We began with a 91-residue minibinder and its target, AAEL017384-PA, a protein from Aedini mosquitoes.

The target sequence: MKFILLLAVCMFGFCSADYNKVQLTEIMQVTKRCYKQLDISYDSDLVERLIYNRDLPDDAITKKFINCFLTEFNVWESEGVINRDVVVNFLGRQYDPVKVRATVDKCLRPAGATPEDKAYNYIRCFFKNITYKI

The starting design: MSMEEFKEAREIVEEILKLAKKNPKKFAKQIKALEEAFKEFEKEFGDEKGRKAAAEELKKVLRNFLASADPDDEYGEDIAELLFKLIRILN

Predicted complex (target, then binder):
């Protein structure tokens, strides 16, 4: 019953679309693996910064986390090239897939000397070009 | 934080505790920590500086709780979803 009330609040307000239970479970599982691999404390807010477009620090551990996250979600089609369909299929469940595709298309080949730099620059490019609220 | 957002946060905490208490041996520490952290957060409602500090401490408790949530547990996915939603409200 309280789930229905919570969902109704999001549907009535100016609340952006939010990730559903399946997406959040996948995000949690990937985050736990990436935090463990990178020796990041489980009380870190990096995942929240990433999935809700909050200030991501320009430092090595943040870039490694982002790359680990994108890799685990199969976002890389090949080295340094974003898989458009993966991103559109994931976000298109909650957002207009035409708008998601347009955003990804601007960011397909992120700049950067390393995979970590490319991952960081992809996320910045994506949220810079978004025309809908996450 | 508006009164409506605070009411929503309280309702989410109550639901998390309800679900976690169905498996109290696994979640005893998390239940206690959440109850204590939310009580401290409630005390600071109406004091912007104190509320922001208490919200940061509450979010740390929620992230640690999230680390304990296993999708294979009964209600594990539900608890994780509620933890993420509450963290979002507190940001």
């Amino acid at each position: 019953m309280k789930f229905i009330l919570l969902l109704a609040v999001c549907m009535f307000g100016f609340c952006s679309a939010d990730y559903n239970k399946v997406q959040l479970t996948e995000i949690m599982q990937v985050t736990k693996r990436c935090y463990k691999q990178l020796d990041i404390s489980y009380d870190s807010d990096l995942v929240e910064r990433l999935i809700y477009n909050r200030d991501l620090p320009d430092d090595a551990i943040t870039k490694k986390f982002i790359n680990c996250f994108l890799t685990e979600f199969n976002v890389w089609e090949s080295e340094g090239v974003i898989n458009r369909d993966v991103v559109v299929n994931f976000l298109g469940r909650q957002y207009d897939p035409v708008k998601v595709r347009a955003t990804v298309d601007k960011c397909l080949r992120p700049a950067g000397a390393t995979p970590e730099d490319k991952a960081y620059n992809y996320i910045r490019c994506f949220f810079k070009n978004i025309t809908y609220k996450i | 934080m508006s009164m409506e957002e605070f009411k929503e946060a309280r309702e989410i905490v109550e639901e998390i505790l309800k679900l976690a208490k169905k498996n109290p041996k696994k979640f005893a520490k998390q239940i206690k920590a959440l109850e204590e952290a939310f009580k401290e957060f409630e005390k600071e409602f109406g004091d912007e500086k104190g509320r922001k500090a208490a919200a940061e401490e509450l979010k740390k408790v929620l992230r640690n709780f999230l680390a304990s949530a296993d999708p294979d547990d009964e209600y594990g996915e539900d608890i994780a979803e509620l933890l993420f939603k509450l963290i979002r409200i507190l940001n």

Every structure and binding change here was computed, not measured, and reflects how a predictive model judged each variant's interface.

The binder sat against the target mainly through helices 3 and 4 and the loop between them. On helix 3, Arg63 formed a salt bridge with target Glu48, while the backbones of Leu66, Ala67 and the loop's Ala69 hydrogen-bonded to target Lys32. On helix 4, Phe84 rested against target Leu24 and Ile51. It was flanked by salt bridges, from binder Asp78 to target Lys21 and from binder Arg88 to target Asp18. Each variant was compared with the best design so far, which I will call the parent sequence.

## Variant 1: asparagine at 77

The p.Glu77Asn variant was predicted to bind about as well as the parent sequence. The glutamate, on helix 4, lay against target Lys21 and Thr25. Asparagine kept both neighbours and added a hydrogen bond to Thr25, but other contacts disappeared, including the backbone bond from binder Leu66 to target Lys32. Gains and losses may have cancelled, and Glu77 stayed.

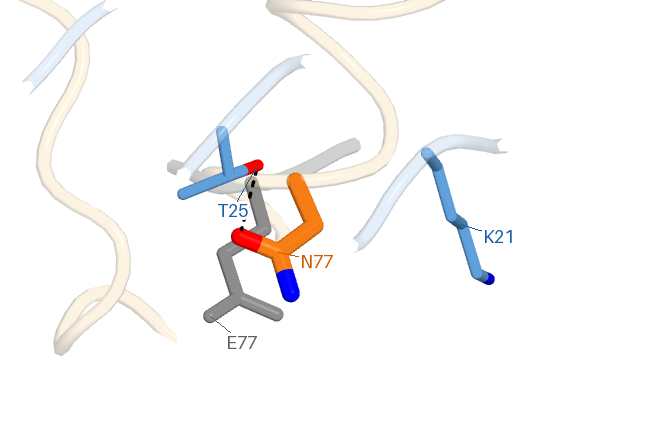
The p.Glu77Asn substitution, with the old side chain in gray, the new one in orange, and target Lys21 and Thr25 in blue. Dashes in these pictures mark polar contacts in a single prediction; the text counts only contacts that most of the models share.

## Variant 2: asparagine at 85

The bottom line on p.Lys85Asn was improved predicted binding. This helix 4 lysine had only grazed target Asp18, and asparagine likewise only brushed target Leu24 and Tyr52. The binder shifted, however, so that its Phe84 reached target Val47 and made a backbone hydrogen bond to Tyr52. The benefit was probably indirect, arising from the new seating, and Asn85 was carried forward.

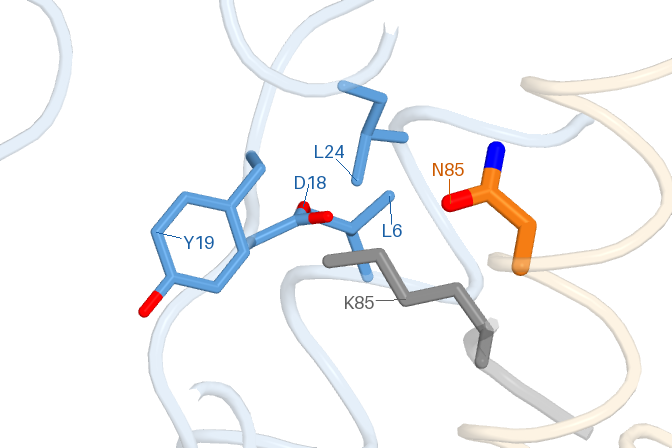
The p.Lys85Asn substitution with target Leu6, Asp18, Tyr19 and Leu24.

## Variant 3: asparagine at 77 again

Against the target, the p.Glu77Asn variant was now predicted to perform far worse than the parent sequence. Asparagine again touched target Lys21 and hydrogen-bonded to Thr25. This time, though, binder Phe84 lost its recently acquired contacts, and binder Pro71 left target Met28. The substitution was dropped. Notice that the same change had been harmless before: its cost apparently depended on how the binder sat.

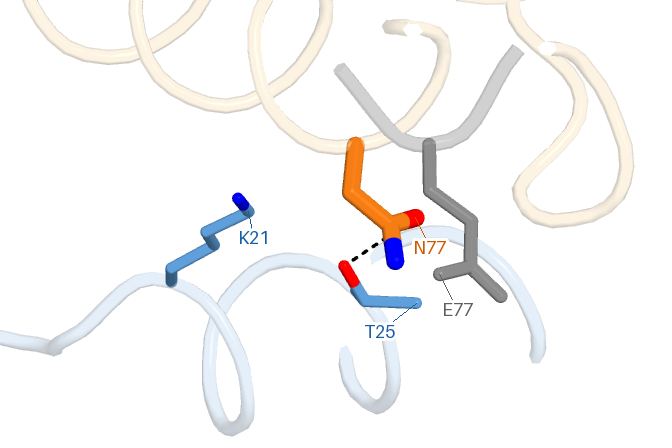
The p.Glu77Asn substitution beside target Lys21 and Thr25.

## Variant 4: isoleucine at 69

The predicted effect of p.Ala69Ile was stronger binding. With either side chain, this loop position held target Lys32 through its backbone. The binder moved again, bringing its Lys60 against target Asp43 and its Glu77 against target Val22, while giving up some contact with target Met28 and Lys32. A branched side chain may have favored a better loop shape, though the contacts alone did not establish that. Ile69 joined the parent sequence.

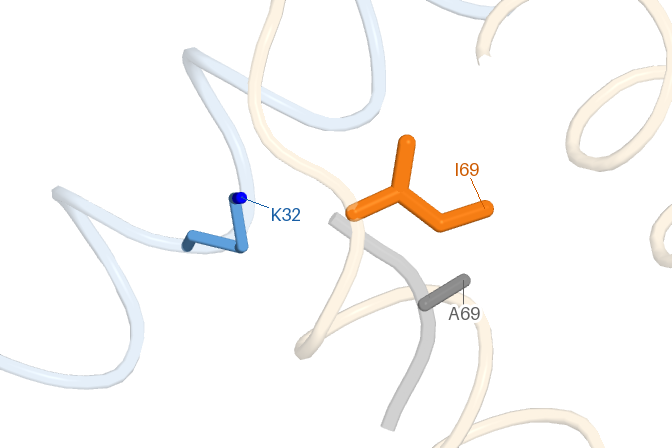
The p.Ala69Ile substitution with target Lys32.

## Variant 5: tryptophan at 69

Comparing p.Ile69Trp with the parent sequence gave the parent a large advantage in predicted binding. Tryptophan preserved the backbone bond to target Lys32 and spread across target Thr25, Met28 and Gln29. Meanwhile, binder Lys60 and Glu77 lost the contacts that had arrived with isoleucine. The bulky ring may have made room for itself at the expense of the wider fit, so Ile69 remained.

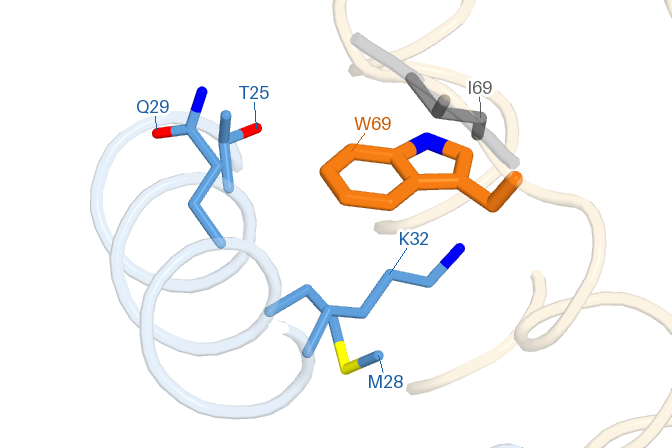
The p.Ile69Trp substitution with target Thr25, Met28, Gln29 and Lys32.

## Variant 6: leucine at 77

Carrying p.Glu77Leu, the binder formed a modelled interaction far weaker than that of the parent sequence. Leucine still met target Lys21 and Thr25 but no longer reached Val22. It also put a purely hydrocarbon group beside a lysine and a threonine, which plausibly suited them less than a carboxylate did. The substitution was discarded.

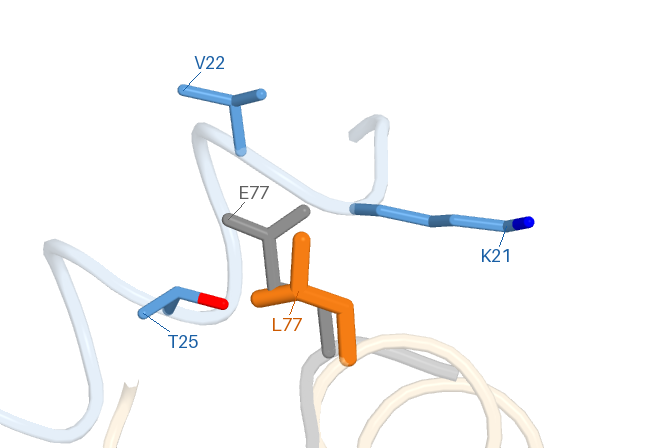
The p.Glu77Leu substitution with target Lys21, Val22 and Thr25.

## Variant 7: valine at 77

The p.Glu77Val variant was expected to bind less avidly than the parent sequence. Valine also kept target Lys21 and Thr25 while losing Val22. New loop contacts, from binder Ile69 to target Met28 and binder Pro71 to target Thr25, may explain why it suffered less than leucine. Glutamate was retained, its reach and charge seemingly a better match in this orientation.

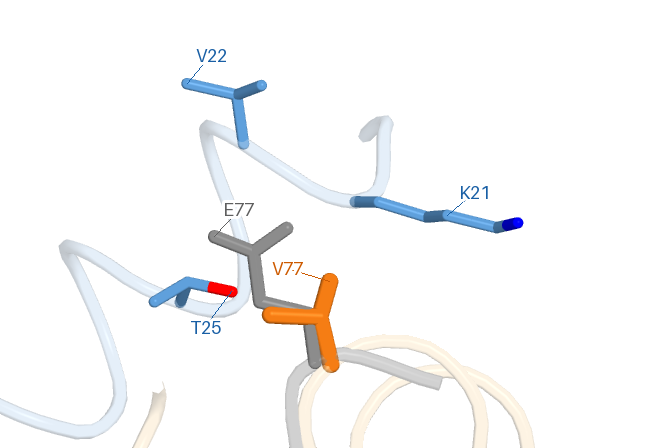
The p.Glu77Val substitution beside target Lys21, Val22 and Thr25.

## Variant 8: lysine at 56

For p.Glu56Lys, the bottom line was that predicted binding was unaffected. Neither side chain at this helix 3 position made lasting contact with the target, which probably explains why reversing the charge mattered so little. A new contact between binder Glu8 and target Leu5 brought no evident benefit, and Glu56 stayed.

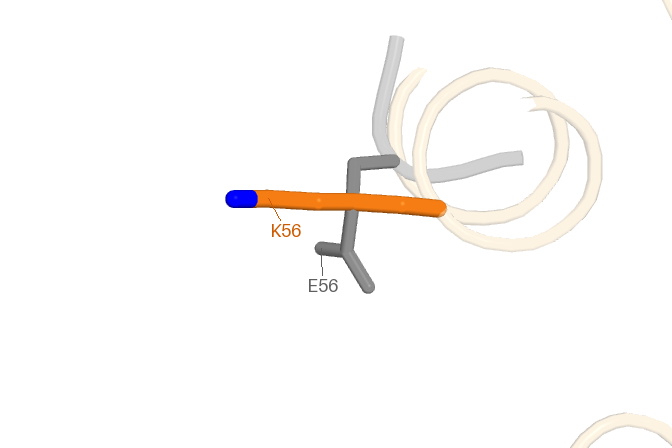
The p.Glu56Lys substitution, with no target residue near enough to be drawn.

## Variant 9: asparagine at 78

In the predictions, the p.Asp78Asn variant performed worse against the target than the parent sequence. The salt bridge from this helix 4 aspartate to target Lys21 became a hydrogen bond, and neighbouring binder Glu77 lost touch with target Val22. Because asparagine is nearly the same size as aspartate, the missing negative charge was the likeliest cause. Asp78 was kept.

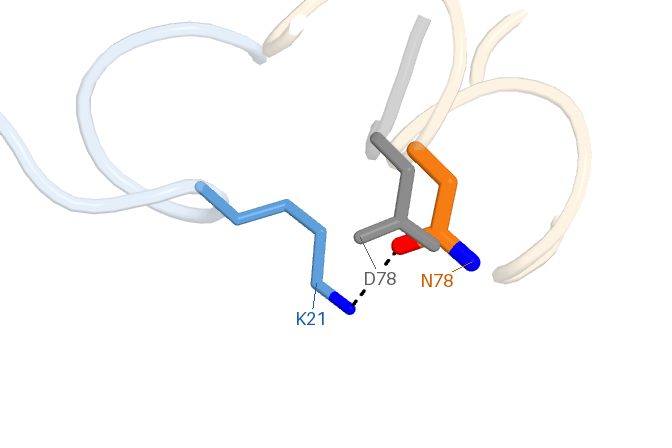
The p.Asp78Asn substitution with target Lys21.

## Variant 10: threonine at 80

The expected effect of p.Ala80Thr was that binding grew stronger. In the parent sequence, this helix 4 alanine only skimmed target Thr25. Threonine settled against target Leu24, which binder Phe84 also touched. The somewhat larger side chain seems to have filled spare room beside that hydrophobic patch, and Thr80 was carried forward.

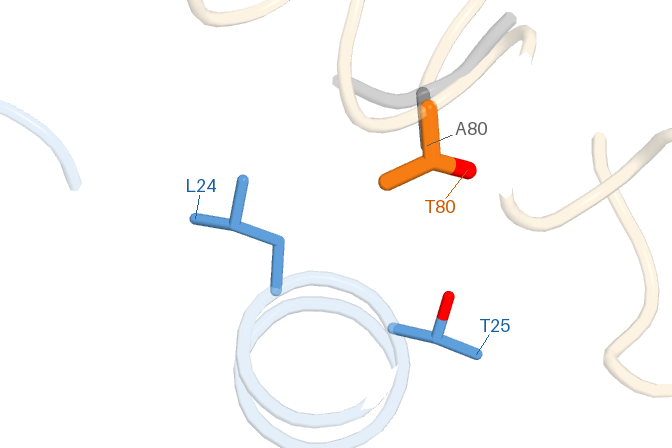
The p.Ala80Thr substitution with target Leu24 and Thr25.

## Variant 11: tryptophan at 84

Between p.Phe84Trp and the parent sequence, predicted binding was a tie. Phenylalanine lay against target Leu24, Met28 and Ile51. Tryptophan extended that footprint to Val47, Glu48 and Tyr52, hydrogen-bonding to the tyrosine. But binder Arg63 and Ile87 both lost their packing against target Glu48, so the larger ring may simply have traded some contacts for others. Phe84 remained.

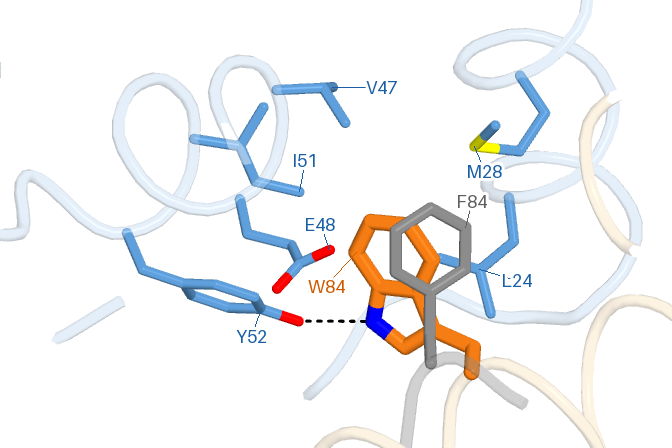
The p.Phe84Trp substitution among target Leu24, Met28, Val47, Glu48, Ile51 and Tyr52.

## Variant 12: proline at 80

With p.Thr80Pro, the binder's computed interaction was much weaker than that of the parent sequence. Proline touched target Met28 instead of Leu24. It also lacks the backbone amide hydrogen that helps hold a helix together, so it may have strained helix 4 as well as surrendering the threonine's contact. Thr80 stayed.

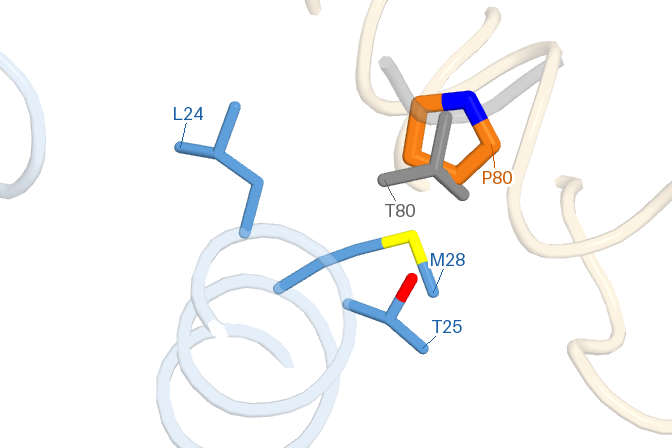
The p.Thr80Pro substitution with target Leu24, Thr25 and Met28.

## Variant 13: leucine at 69

The p.Ile69Leu variant was predicted to bind about as avidly as the parent sequence. The backbone hydrogen bond to target Lys32 survived, and no other contact changed. Taken with alanine and tryptophan, this suggested that a medium-sized aliphatic side chain suited the loop, wherever it branched. Ile69 was retained.

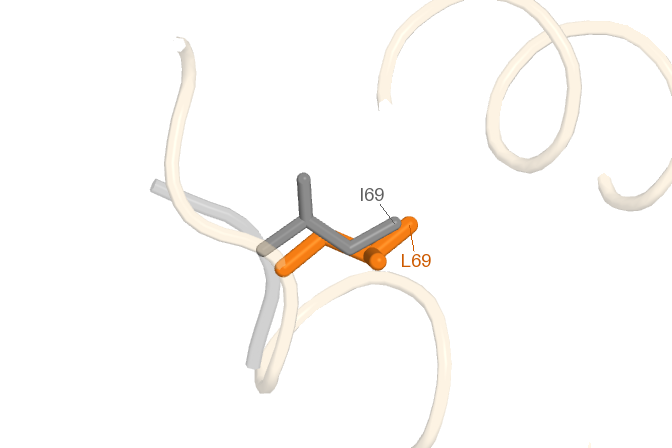
The p.Ile69Leu substitution, with no target residue close enough to appear.

## Variant 14: histidine at 60

The verdict on p.Lys60His was essentially unchanged predicted binding. The helix 3 lysine leaned against target Asp43, and histidine kept that contact while adding a hydrogen bond. Binder Glu81 also gained a hydrogen bond to the backbone of target Lys21. Such bonds may do little more than replace bonds to water, and Lys60 stayed.

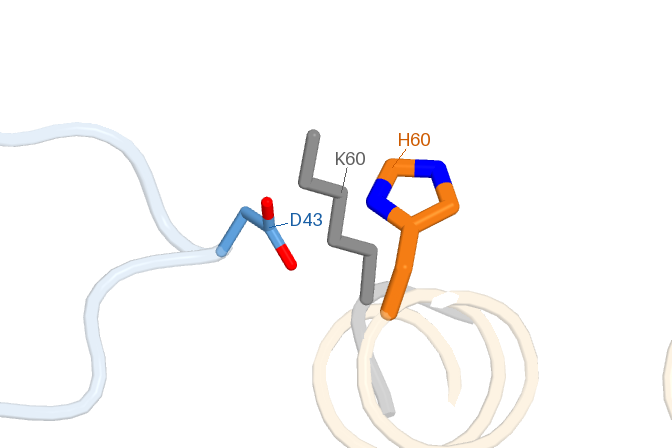
The p.Lys60His substitution with target Asp43.

## Variant 15: lysine at 81

Against the target, the p.Glu81Lys variant was predicted to outperform the parent sequence. Like the glutamate, this helix 4 lysine lay along target Lys21 and Leu24, but it also formed a salt bridge with target Asp18 and a hydrogen bond to the backbone of target Tyr19. Binder Arg88 regained its own salt bridge to Asp18 too. A long side chain with a positive tip apparently suited this acidic spot on the target's loop, and Lys81 entered the parent sequence.

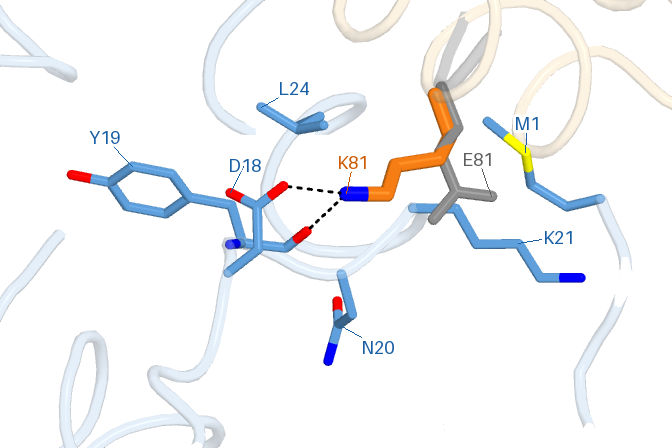
The p.Glu81Lys substitution with target Asp18, Tyr19, Asn20, Lys21 and Leu24.

## Variant 16: glutamate at 67

The computed effect of p.Ala67Glu was far weaker binding. This helix 3 alanine had nestled against target Lys32 and Tyr42, with its backbone bonded to the lysine. The variant could not be placed reliably on the target, so its contacts were unknown. A longer, charged side chain may not have fitted there, and Ala67 was kept.

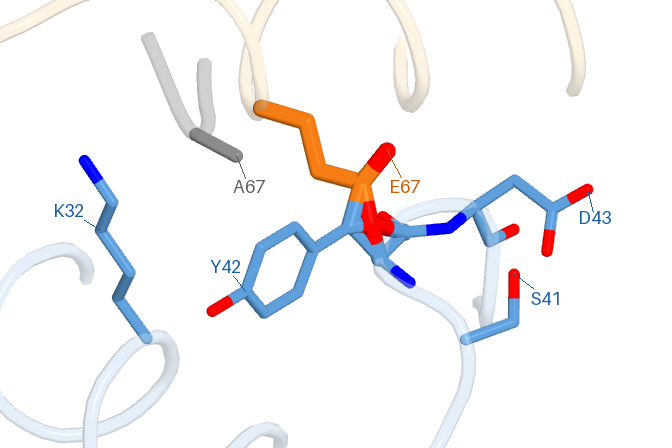
The p.Ala67Glu substitution with target Lys32, Ser41, Tyr42 and Asp43.

## Variant 17: alanine at 60

Setting p.Lys60Ala against the parent sequence produced a draw in predicted binding. Alanine scarcely reached target Asp43, where the lysine had rested. Since neither adding a hydrogen bond with histidine nor trimming the side chain made much difference, this contact probably contributed little. The parent sequence was unchanged.

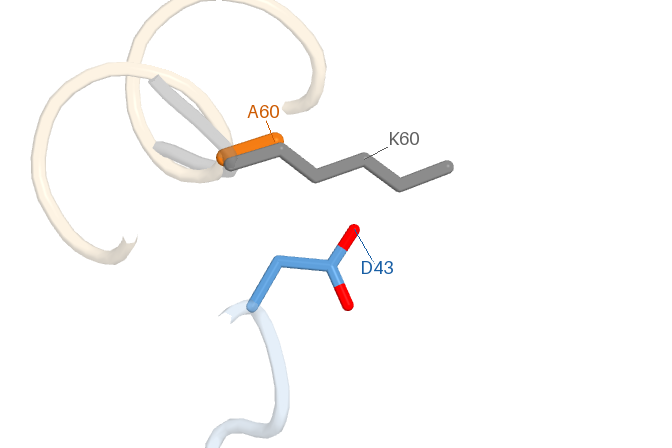
The p.Lys60Ala substitution beside target Asp43.

## Variant 18: lysine at 88

Carrying p.Arg88Lys, the binder formed a predicted interaction that matched that of the parent sequence. From helix 4, lysine reproduced both the arginine's salt bridge to target Asp18 and its contact with target Tyr52. Either long, positive side chain seemed sufficient, and Arg88 stayed.

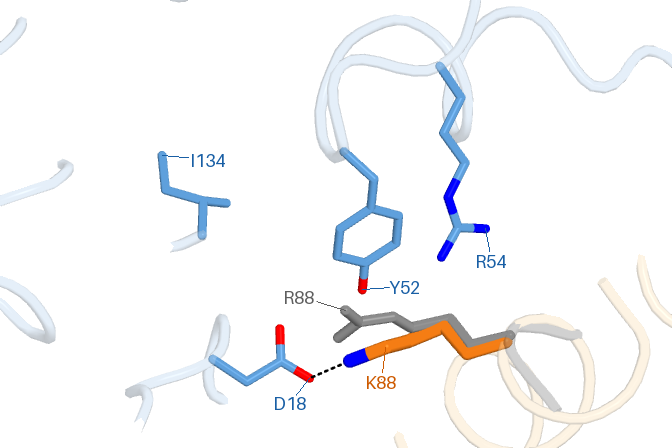
The p.Arg88Lys substitution with target Asp18, Tyr52, Arg54 and Ile134.

## The final design and the target's preferences

The best design overall was p.Ala69Ile + p.Ala80Thr + p.Glu81Lys + p.Lys85Asn. It was predicted to bind far better than the starting design, and its interface was modelled with confidence.

The final sequence: MSMEEFKEAREIVEEILKLAKKNPKKFAKQIKALEEAFKEFEKEFGDEKGRKAAAEELKKVLRNFLASIDPDDEYGEDITKLLFNLIRILN

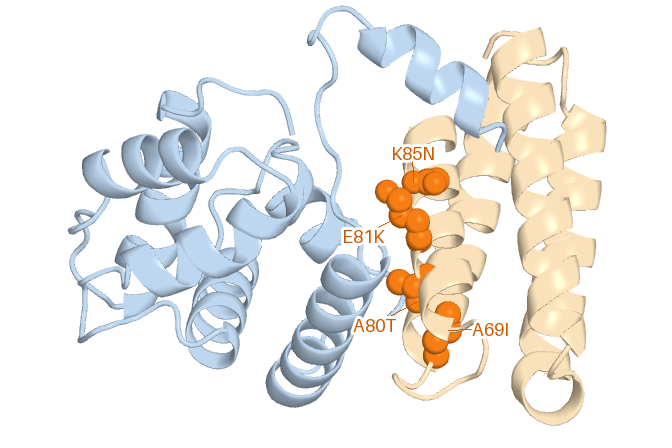
The whole final complex, with the target in pale blue, the binder in pale orange, and side chains that differ from the start as orange spheres.

So what did this target want? The predictions favored a hydrophobic centre, with an aromatic ring at binder position 84 covering target Leu24, Met28 and Ile51, supported by binder Leu66 and Thr80. Around it, they favored complementary charges: acidic residues at binder positions 77 and 78 near target Lys21, and long basic ones at 81 and 88 facing target Asp18. Binder Arg63 paired with target Glu48, although, like Leu66, it was never varied.

Where the binder's backbone held target Lys32, the predictions favored alanine at 67 and isoleucine or leucine at 69. They also preferred asparagine to lysine at 85, apparently for the way the binder then sat, while positions 56 and 60 tolerated the substitutions tried.

The changes to avoid, on this computed evidence, were glutamate at 67, tryptophan at 69, proline at 80 and, once the binder had shifted, uncharged replacements at 77 or 78. Extra contacts alone did not ensure better predicted binding; each side chain seemed to need the size and charge to suit its own patch without unsettling the rest.